The starting design is a nanobody that lays its CDR2 along a strand of its target, a putative glycine cleavage system H protein from Aerococcaceae. All structures and binding effects here are computed, and none has been tested experimentally.

Starting nanobody: QVKLQESGGGLVQPGESLTLSCAVSVRVDHISDLGWYRQAPGKQREMVASIIDDYIKMYLDSVKGRFTVSRDNTKNTVKLQMNSLKPEDTAIYYCNAILNRRGRKYEYWGQGTQVTVSS

Target: MEKRIKNKLWITKESEQYTIGMSKELQDEIGEIGFAELAPVGKISAGSRLADLEASKMVVEIACPLSGSIVARNEETLDHPECLNEDESHKNWLVKLTAVDNQEFEACSPYEDSEKKDDNV

Here is the predicted structure of the unmutated complex.
């Protein structure tokens, strides 16, 4: 399964469905999440509000990295928003999209998770 | 090196608006994390608002809905629009930039601009 990153959100594609979730870098930056509000099911444009998160004294607005149609949301976030801080992608996902222009997905960077790369660049 | 220069501070009445601007010496689209911190007398410096990769905006809880952070890649600036200002917003406001280069973070600060909201 090919994994990409944009806006500090990981993105995976399976068939015609795209899943968007929390990258490790974003999780580390915002800390423990106590509330999440996800965009409603339906049409969404790249750059539009995807999620509002609340941690400690901080509120985070996340824009959607892709245009498409939201067909599923991680409903666990309603009662257990801390799932978005977990390592597993099946826990820290936000939404699933269809009707995405695959060129937008292919333009996203390859995702390098958690592992620190050699600094010899 | 990155240099940051704030402008737009001043003395205003409660309920008025100000726009802070920060000129950045390198292209802002080469900087992932840009933001604003403030420090009032006798208090710790606190993050007010930041914009990460143009798409993630973070706000201090007490300013959400009143303040808006944005970046203008054409003018090489980051801005803080401050509406409905309150005396509690009185502080020195600092521009901050973080460059992430494969395992290394480089953090830069401006000199600050004073915002005073009369009591």
């Amino acid at each position: 399964m090919e994994k990409r990153i944009k806006n500090k959100l990981w993105i995976t594609k399976e068939s015609e469905q795209y899943t968007i979730g929390m990258s490790k870098e974003l999780q580390d930056e915002i800390g423990e999440i106590g509330f999440a509000e996800l965009a409603p099911v339906g049409k969404i444009s790249a750059g539009s509000r995807l999620a509002d998160l609340e941690a400690s004294k901080m509120v985070v607005e996340i824009a959607c990295p892709l245009s498409g149609s939201i067909v599923a949301r991680n409903e666990e976030t309603l009662d257990h928003p801390e799932c978005l801080n977990e390592d597993e992608s099946h826990k820290n996902w936000l939404v699933k999209l269809t009707a995405v222009d695959n060129q937008e997905f292919e333009a996203c960077s390859p995702y390098e998770d958690s592992e620190k790369k050699d600094d010899n660049v | 090196q990155v240099k940051l220069q704030e402008s737009g501070g001043g003395l205003v009445q409660p309920g008025e608006s100000l726009t802070l601007s920060c000129a950045v010496s390198v292209r802002v689209d080469h900087i992932s994390d840009l933001g604003w911190y403030r420090q009032a007398p006798g208090k710790q410096r606190e993050m007010v608002a930041s914009i990460i990769d143009d798409y993630i905006k973070m706000y201090l809880d007490s300013v959400k809905g009143r303040f808006t952070v944005s970046r203008d890649n054409t003018k090489n600036t980051v801005k803080l629009q401050m509406n409905s200002l309150k005396p509690e917003d009185t502080a020195i406001y600092y521009c901050n930039a973080i460059l992430n280069r494969r395992g290394r973070k480089y953090e830069y600060w401006g000199q600050g601009t004073q915002v005073t909201v009369s009591s």

Numbering is sequential along each chain, and residues are the nanobody's unless marked as the target's. Tyr55, Lys57, Tyr59 and Asp61 form backbone hydrogen bonds with target Ala63, Glu61, Val59 and Lys57, respectively. Ile56 rests on target Leu26, and Met58 on target Ile30, Met58 and Val60. Asp33 in CDR1 forms a salt bridge with target Lys8. Each step alters the working design, meaning the best so far.

## Step 1: position 55

Suppose someone put proline in place of Tyr55, which touches target Asn7 and Ala63. Would that be an upgrade for binding?

No, a predicted downgrade, with no reliable pose. Proline lacks an amide hydrogen and restricts the backbone, which may upset pairing with target Ala63.

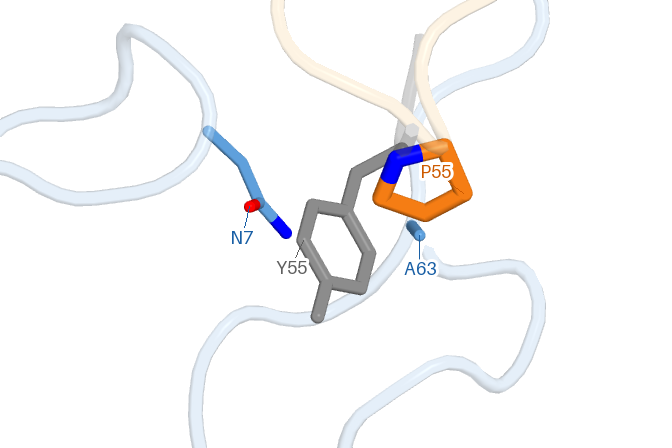
Proline (orange) in place of Tyr55 (gray), with target Asn7 and Ala63 (blue). These views use one predicted model apiece and draw its polar contacts as dashes; only those that persist from model to model count as bonds in the text.

## Step 2: position 56

Gain, loss or no change from proline in place of Ile56, which rests on target Leu26?

A predicted loss, and the nanobody's placement becomes uncertain. Proline probably distorts the pairing strand while removing a hydrophobic contact.

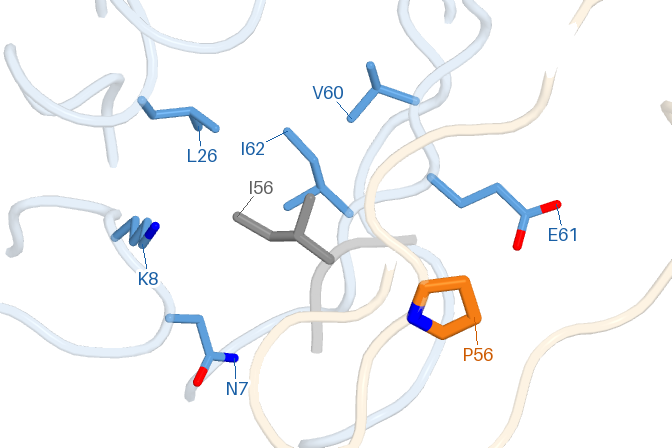
Proline in place of Ile56, overlaid on the earlier pose near target Lys8, Leu26 and Ile62.

## Step 3: position 53

Does tyrosine in place of Asp53, which only grazes target Asn7, impair binding?

No, it improves predicted binding and enters the working design. Tyr53 finds no consistent partner, so contacts do not explain the gain. Shedding a negative charge may help against this acidic target.

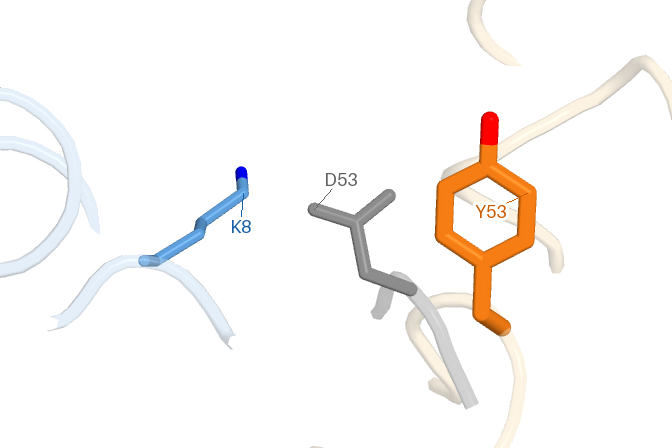
Tyrosine in place of Asp53, with target Lys8.

## Step 4: position 57

Suppose tryptophan stood in place of Lys57, whose backbone pairs with target Glu61. Would that be an upgrade?

Yes, a computed upgrade, and it is kept. Trp57 retains the hydrogen bond and also leans against target Glu61, where its broad ring probably buries extra surface.

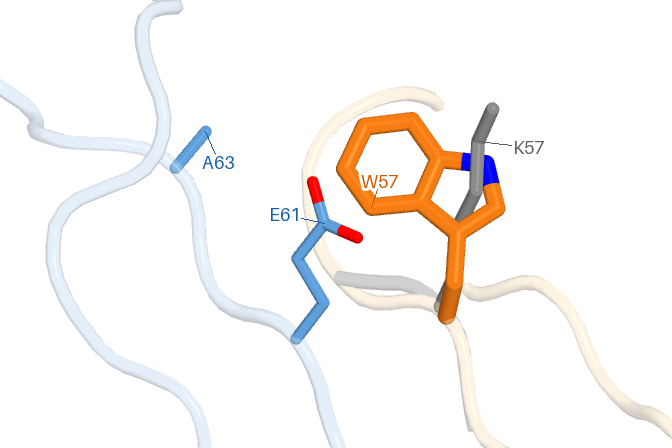
Tryptophan in place of Lys57, with target Glu61 and Ala63.

## Step 5: position 59

Gain, loss or no change from tryptophan in place of Tyr59, the backbone partner of target Val59?

A large predicted loss, with no convincing pose. The larger ring may not fit beside the paired strands.

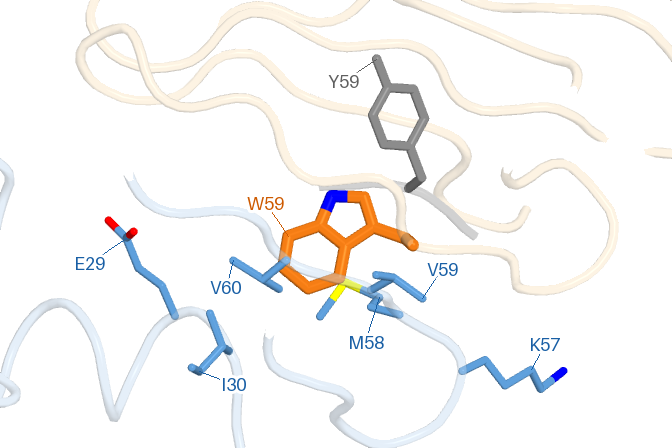
Tryptophan in place of Tyr59, overlaid on the earlier pose near target Met58, Val59 and Val60.

## Step 6: position 55

Tyr55 now touches target Asn7 and Lys8 and pairs with target Ala63. Does leucine in its place impair binding?

Yes, modeled binding is impaired. Leu55 keeps the backbone bond and touches target Lys6, Asn7, Ala63 and Pro65. Elsewhere, contacts come and go, with Asp61 no longer resting on target Lys57, but no clear cause emerges.

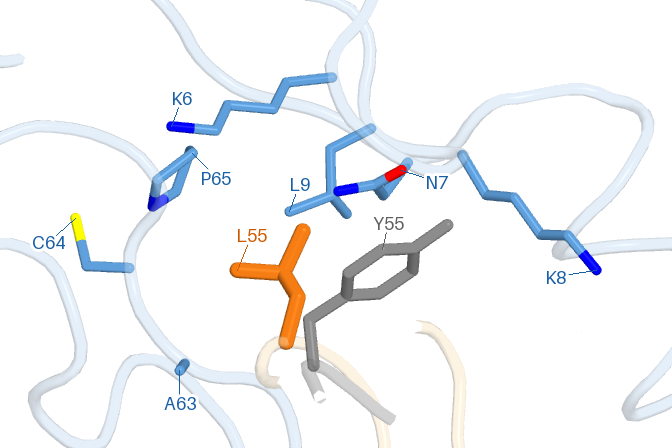
Leucine in place of Tyr55, with target Lys6, Asn7, Ala63 and Pro65.

## Step 7: position 57

Would tyrosine in place of Trp57, which both pairs with and leans on target Glu61, be an upgrade?

No, a steep predicted downgrade. The backbone bond survives but the packing does not, suggesting that a single ring covers too little of target Glu61.

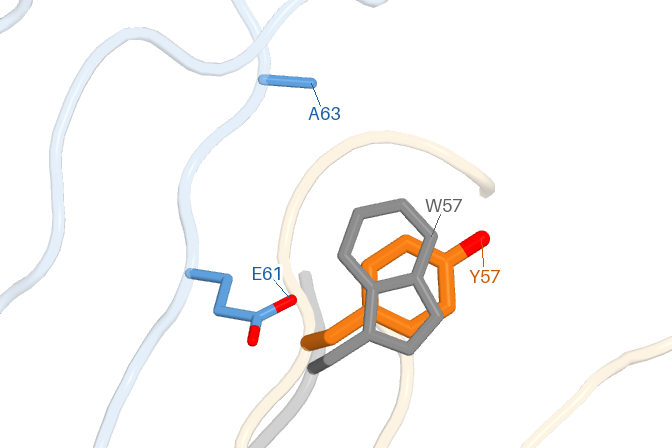
Tyrosine in place of Trp57, with target Glu61 and Ala63.

## Step 8: positions 52 and 55

Ile52 touches target Lys8, while Tyr55 meets target Asn7, Lys8 and Ala63. Gain, loss or no change from threonine in place of Ile52 plus lysine in place of Tyr55?

A heavy computed loss, leaving no dependable pose. Threonine offers less hydrophobic surface and lysine may repel target Lys8, but their effects cannot be separated.

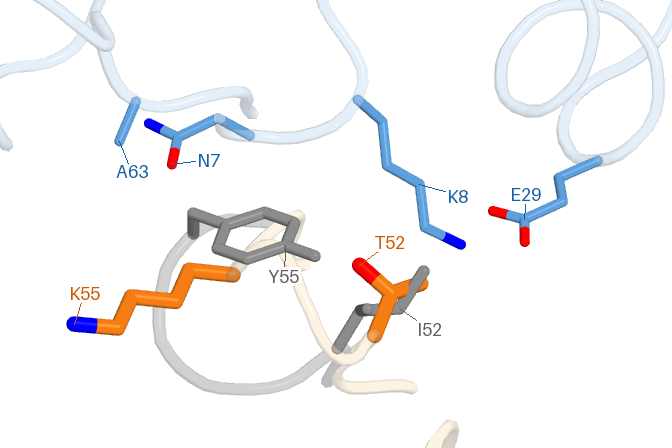
Threonine in place of Ile52 and lysine in place of Tyr55, overlaid on the earlier pose near target Asn7, Lys8 and Ala63.

## Step 9: position 105

Does asparagine in place of Lys105, a CDR3 residue without a regular target partner, impair binding?

Yes, predicted binding is badly impaired. Asn105 merely brushes target Glu25, and the contacts explain little. Losing a positive charge near that acidic residue may matter.

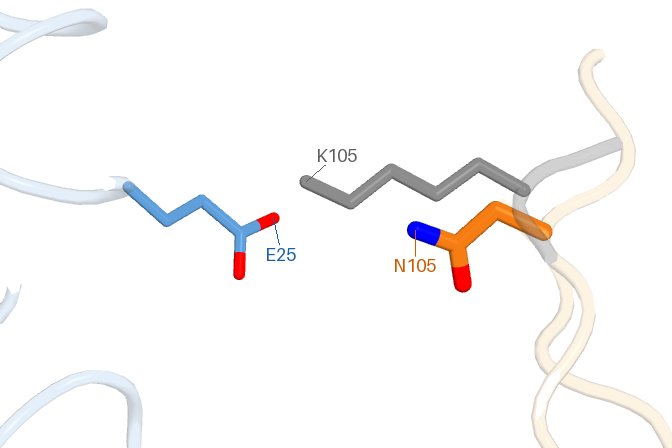
Asparagine in place of Lys105 near target Glu25, with the old binder overlaid on the new pose.

## Step 10: positions 56 and 105

Suppose someone put proline in place of Ile56, now against target Lys8 and Ile62, and serine in place of Lys105, which holds no lasting contact. Would that be an upgrade?

No, a major predicted downgrade, with the pose unresolved. Proline already fares poorly alone in step 2, while serine's share is unknown.

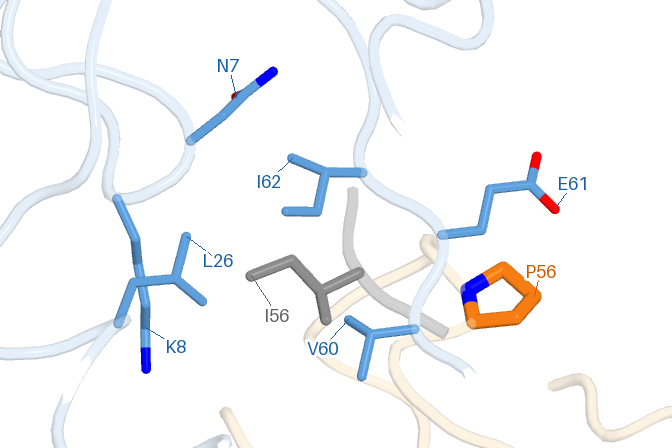
Proline in place of Ile56, overlaid on the earlier pose near target Lys8, Leu26 and Ile62.

## Step 11: positions 55 and 59

Tyr55 meets target Asn7, Lys8 and Ala63, and Tyr59 pairs with target Val59. Gain, loss or no change from phenylalanine in place of Tyr55 plus lysine in place of Tyr59?

A large modeled loss, without a trustworthy pose. One change removes a hydroxyl and the other trades a ring for a charge, and either could be responsible.

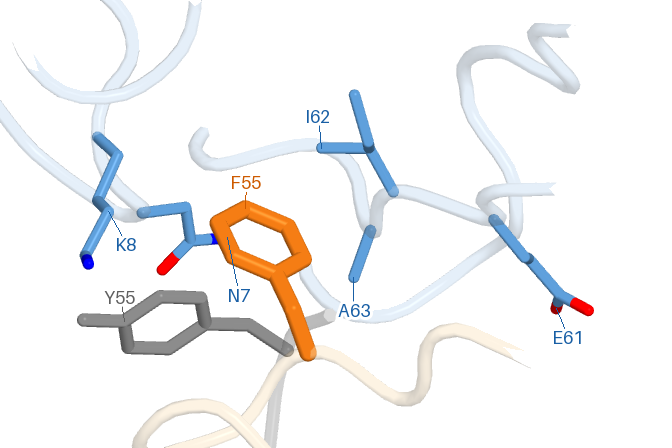
Phenylalanine in place of Tyr55, overlaid on the earlier pose near target Asn7, Lys8 and Ala63.

## Step 12: position 55

Does histidine in place of Tyr55, in contact with target Asn7, Lys8 and Ala63, impair binding?

Yes, severely in the prediction, and no clear pose emerges. A more polar ring may sit poorly against these target loops.

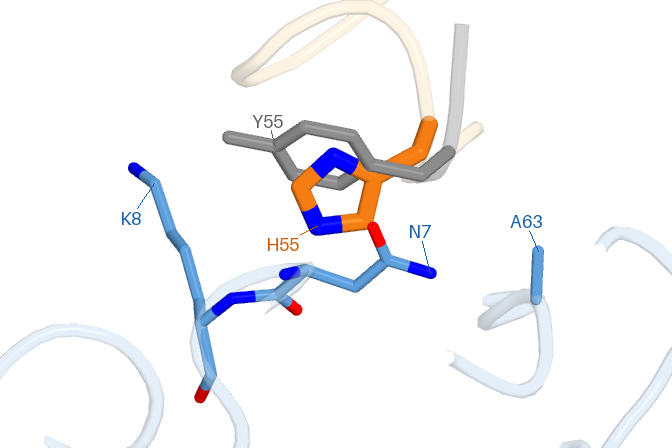
Histidine in place of Tyr55, overlaid on the earlier pose near target Asn7, Lys8 and Ala63.

## Step 13: position 59

Suppose isoleucine stood in place of Tyr59, opposite its backbone partner, target Val59. Would that be an upgrade?

No, a sharp computed downgrade, with the placement in doubt. Isoleucine generally suits strands, so this position seems to need more than strand preference.

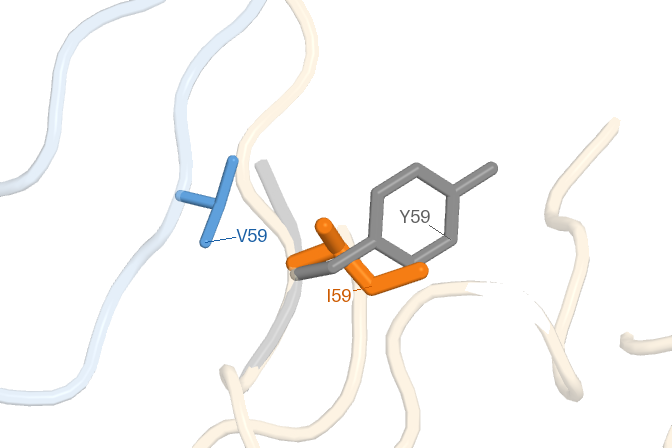
Isoleucine in place of Tyr59, overlaid on the earlier pose near target Val59.

## Step 14: position 57

Gain, loss or no change from threonine in place of Trp57, which bonds to and lies against target Glu61?

A predicted loss. Like tyrosine, threonine keeps only the backbone bond, which again points to the value of tryptophan's packing.

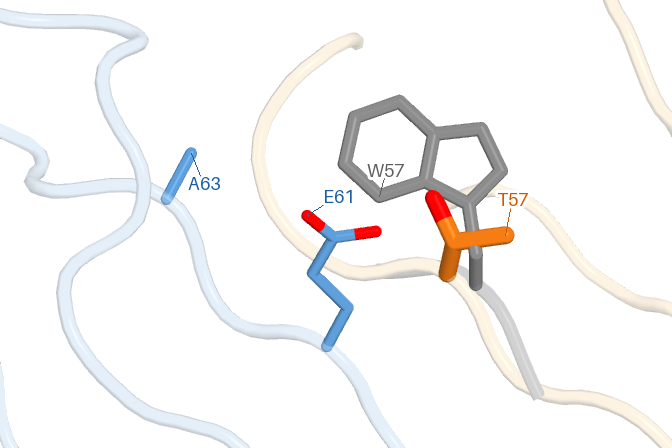
Threonine in place of Trp57, with target Glu61 and Ala63.

## Step 15: positions 58 and 101

Met58 now touches target Glu29 and Val60, while Arg101 in CDR3 has no stable contact. Does isoleucine in place of each impair binding?

No, predicted binding improves, and both changes carry forward. Ile58 nestles against target Ile30, Met58 and Val60, while Ile101 remains unengaged. The Asp33 salt bridge returns, though it also does so in several losing variants. Better hydrophobic fit at position 58 is plausible, but neither change is tested alone.

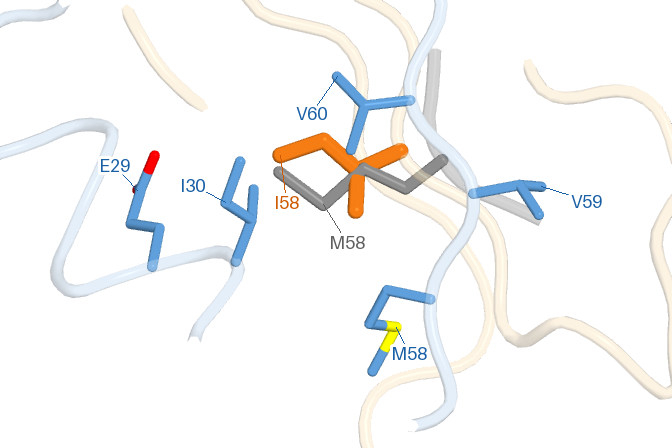
Isoleucine in place of the nanobody's Met58, with target Glu29, Ile30, Met58 and Val60.

## Step 16: position 59

Would methionine in place of Tyr59, still paired with target Val59, be an upgrade?

No, a large predicted downgrade, with no settled pose. A flexible chain apparently cannot stand in for tyrosine, though the backbone contact does not reveal why.

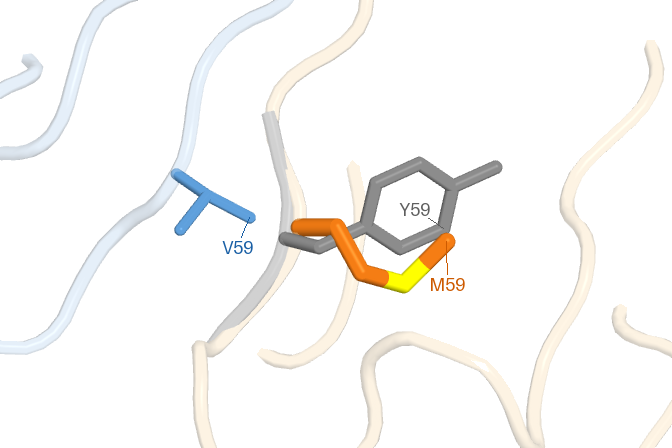
Methionine in place of Tyr59, overlaid on the earlier pose near target Val59.

## Step 17: position 104

Gain, loss or no change from lysine in place of Arg104, a CDR3 residue with no persistent target contact?

Essentially no predicted change, so the working design keeps arginine. Lysine preserves the charge and likewise finds no partner, which probably accounts for the tie.

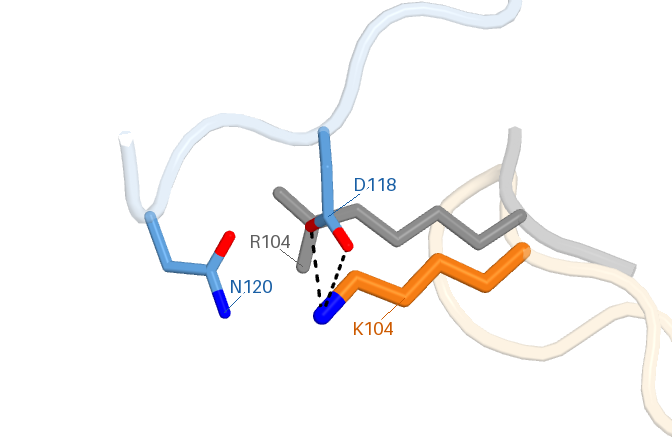
Lysine in place of Arg104, with target Asp118 and Asn120.

## Step 18: position 57

Does isoleucine in place of Trp57, bonded to and resting on target Glu61, impair binding?

Yes, computed binding is greatly impaired, and the pose becomes unreliable. A short, branched chain probably cannot supply tryptophan's broad face.

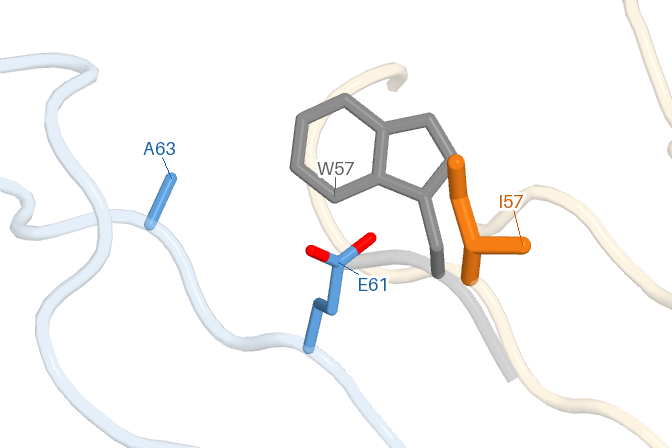
Isoleucine in place of Trp57, with target Glu61 and Ala63.

## Step 19: position 55

Tyr55 now touches target Asn7, Gly47, Ala63, Cys64 and Pro65. Suppose someone put alanine in its place. Would that be an upgrade?

Yes, a predicted upgrade, and it is kept. Ala55 retains just the contact with target Asn7 and the backbone bond to target Ala63. Its small size may let the backbones pair more comfortably, despite fewer contacts.

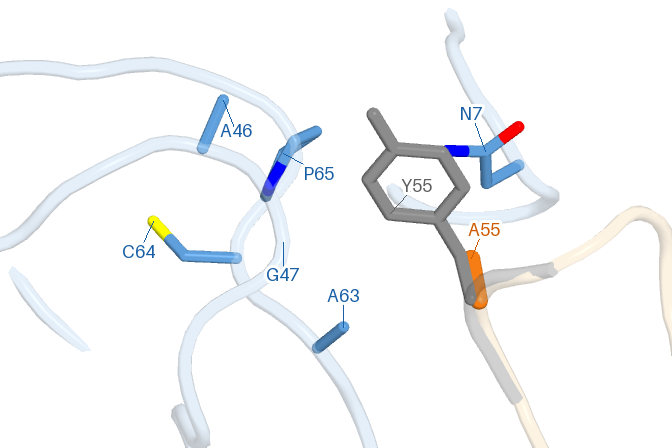
Alanine in place of Tyr55, with target Asn7, Gly47, Ala63, Cys64 and Pro65.

## The resulting design

The best design overall carries Tyr53, Ala55, Trp57, Ile58 and Ile101. It is predicted to bind far better than the start, with a confidently modeled interface.

Its sequence: QVKLQESGGGLVQPGESLTLSCAVSVRVDHISDLGWYRQAPGKQREMVASIIYDAIWIYLDSVKGRFTVSRDNTKNTVKLQMNSLKPEDTAIYYCNAILNIRGRKYEYWGQGTQVTVSS

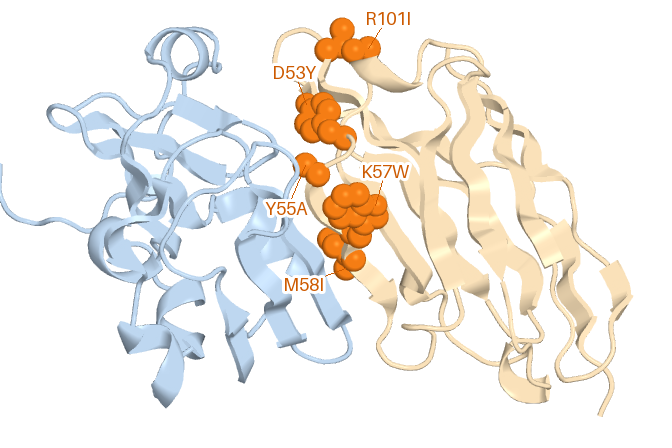
The whole final complex, with the target pale blue, the nanobody pale orange and the changed side chains as orange spheres.

## What does this target want from a binder?

The predictions favor a strand that pairs with the target's backbone through positions 55, 57, 59 and 61. Alanine does best at 55, although it is tried only with the other retained changes present. Tryptophan leads at 57, lying against target Glu61, and tyrosine at 59 far outperforms every replacement tried. Between them, isoleucines at 56 and 58 meet the hydrophobic surface of target Leu26, Ile30, Met58, Val60 and Ile62.

Around that strand, the models favor tyrosine over aspartate at 53, and keeping lysine at 105. In the final complex, Asp33, Lys64 and Lys105 form salt bridges with target Lys8, Glu61 and Glu25, respectively. The predictions argue against proline at 55 or 56, leucine or histidine at 55, smaller side chains at 57, and giving up Tyr59.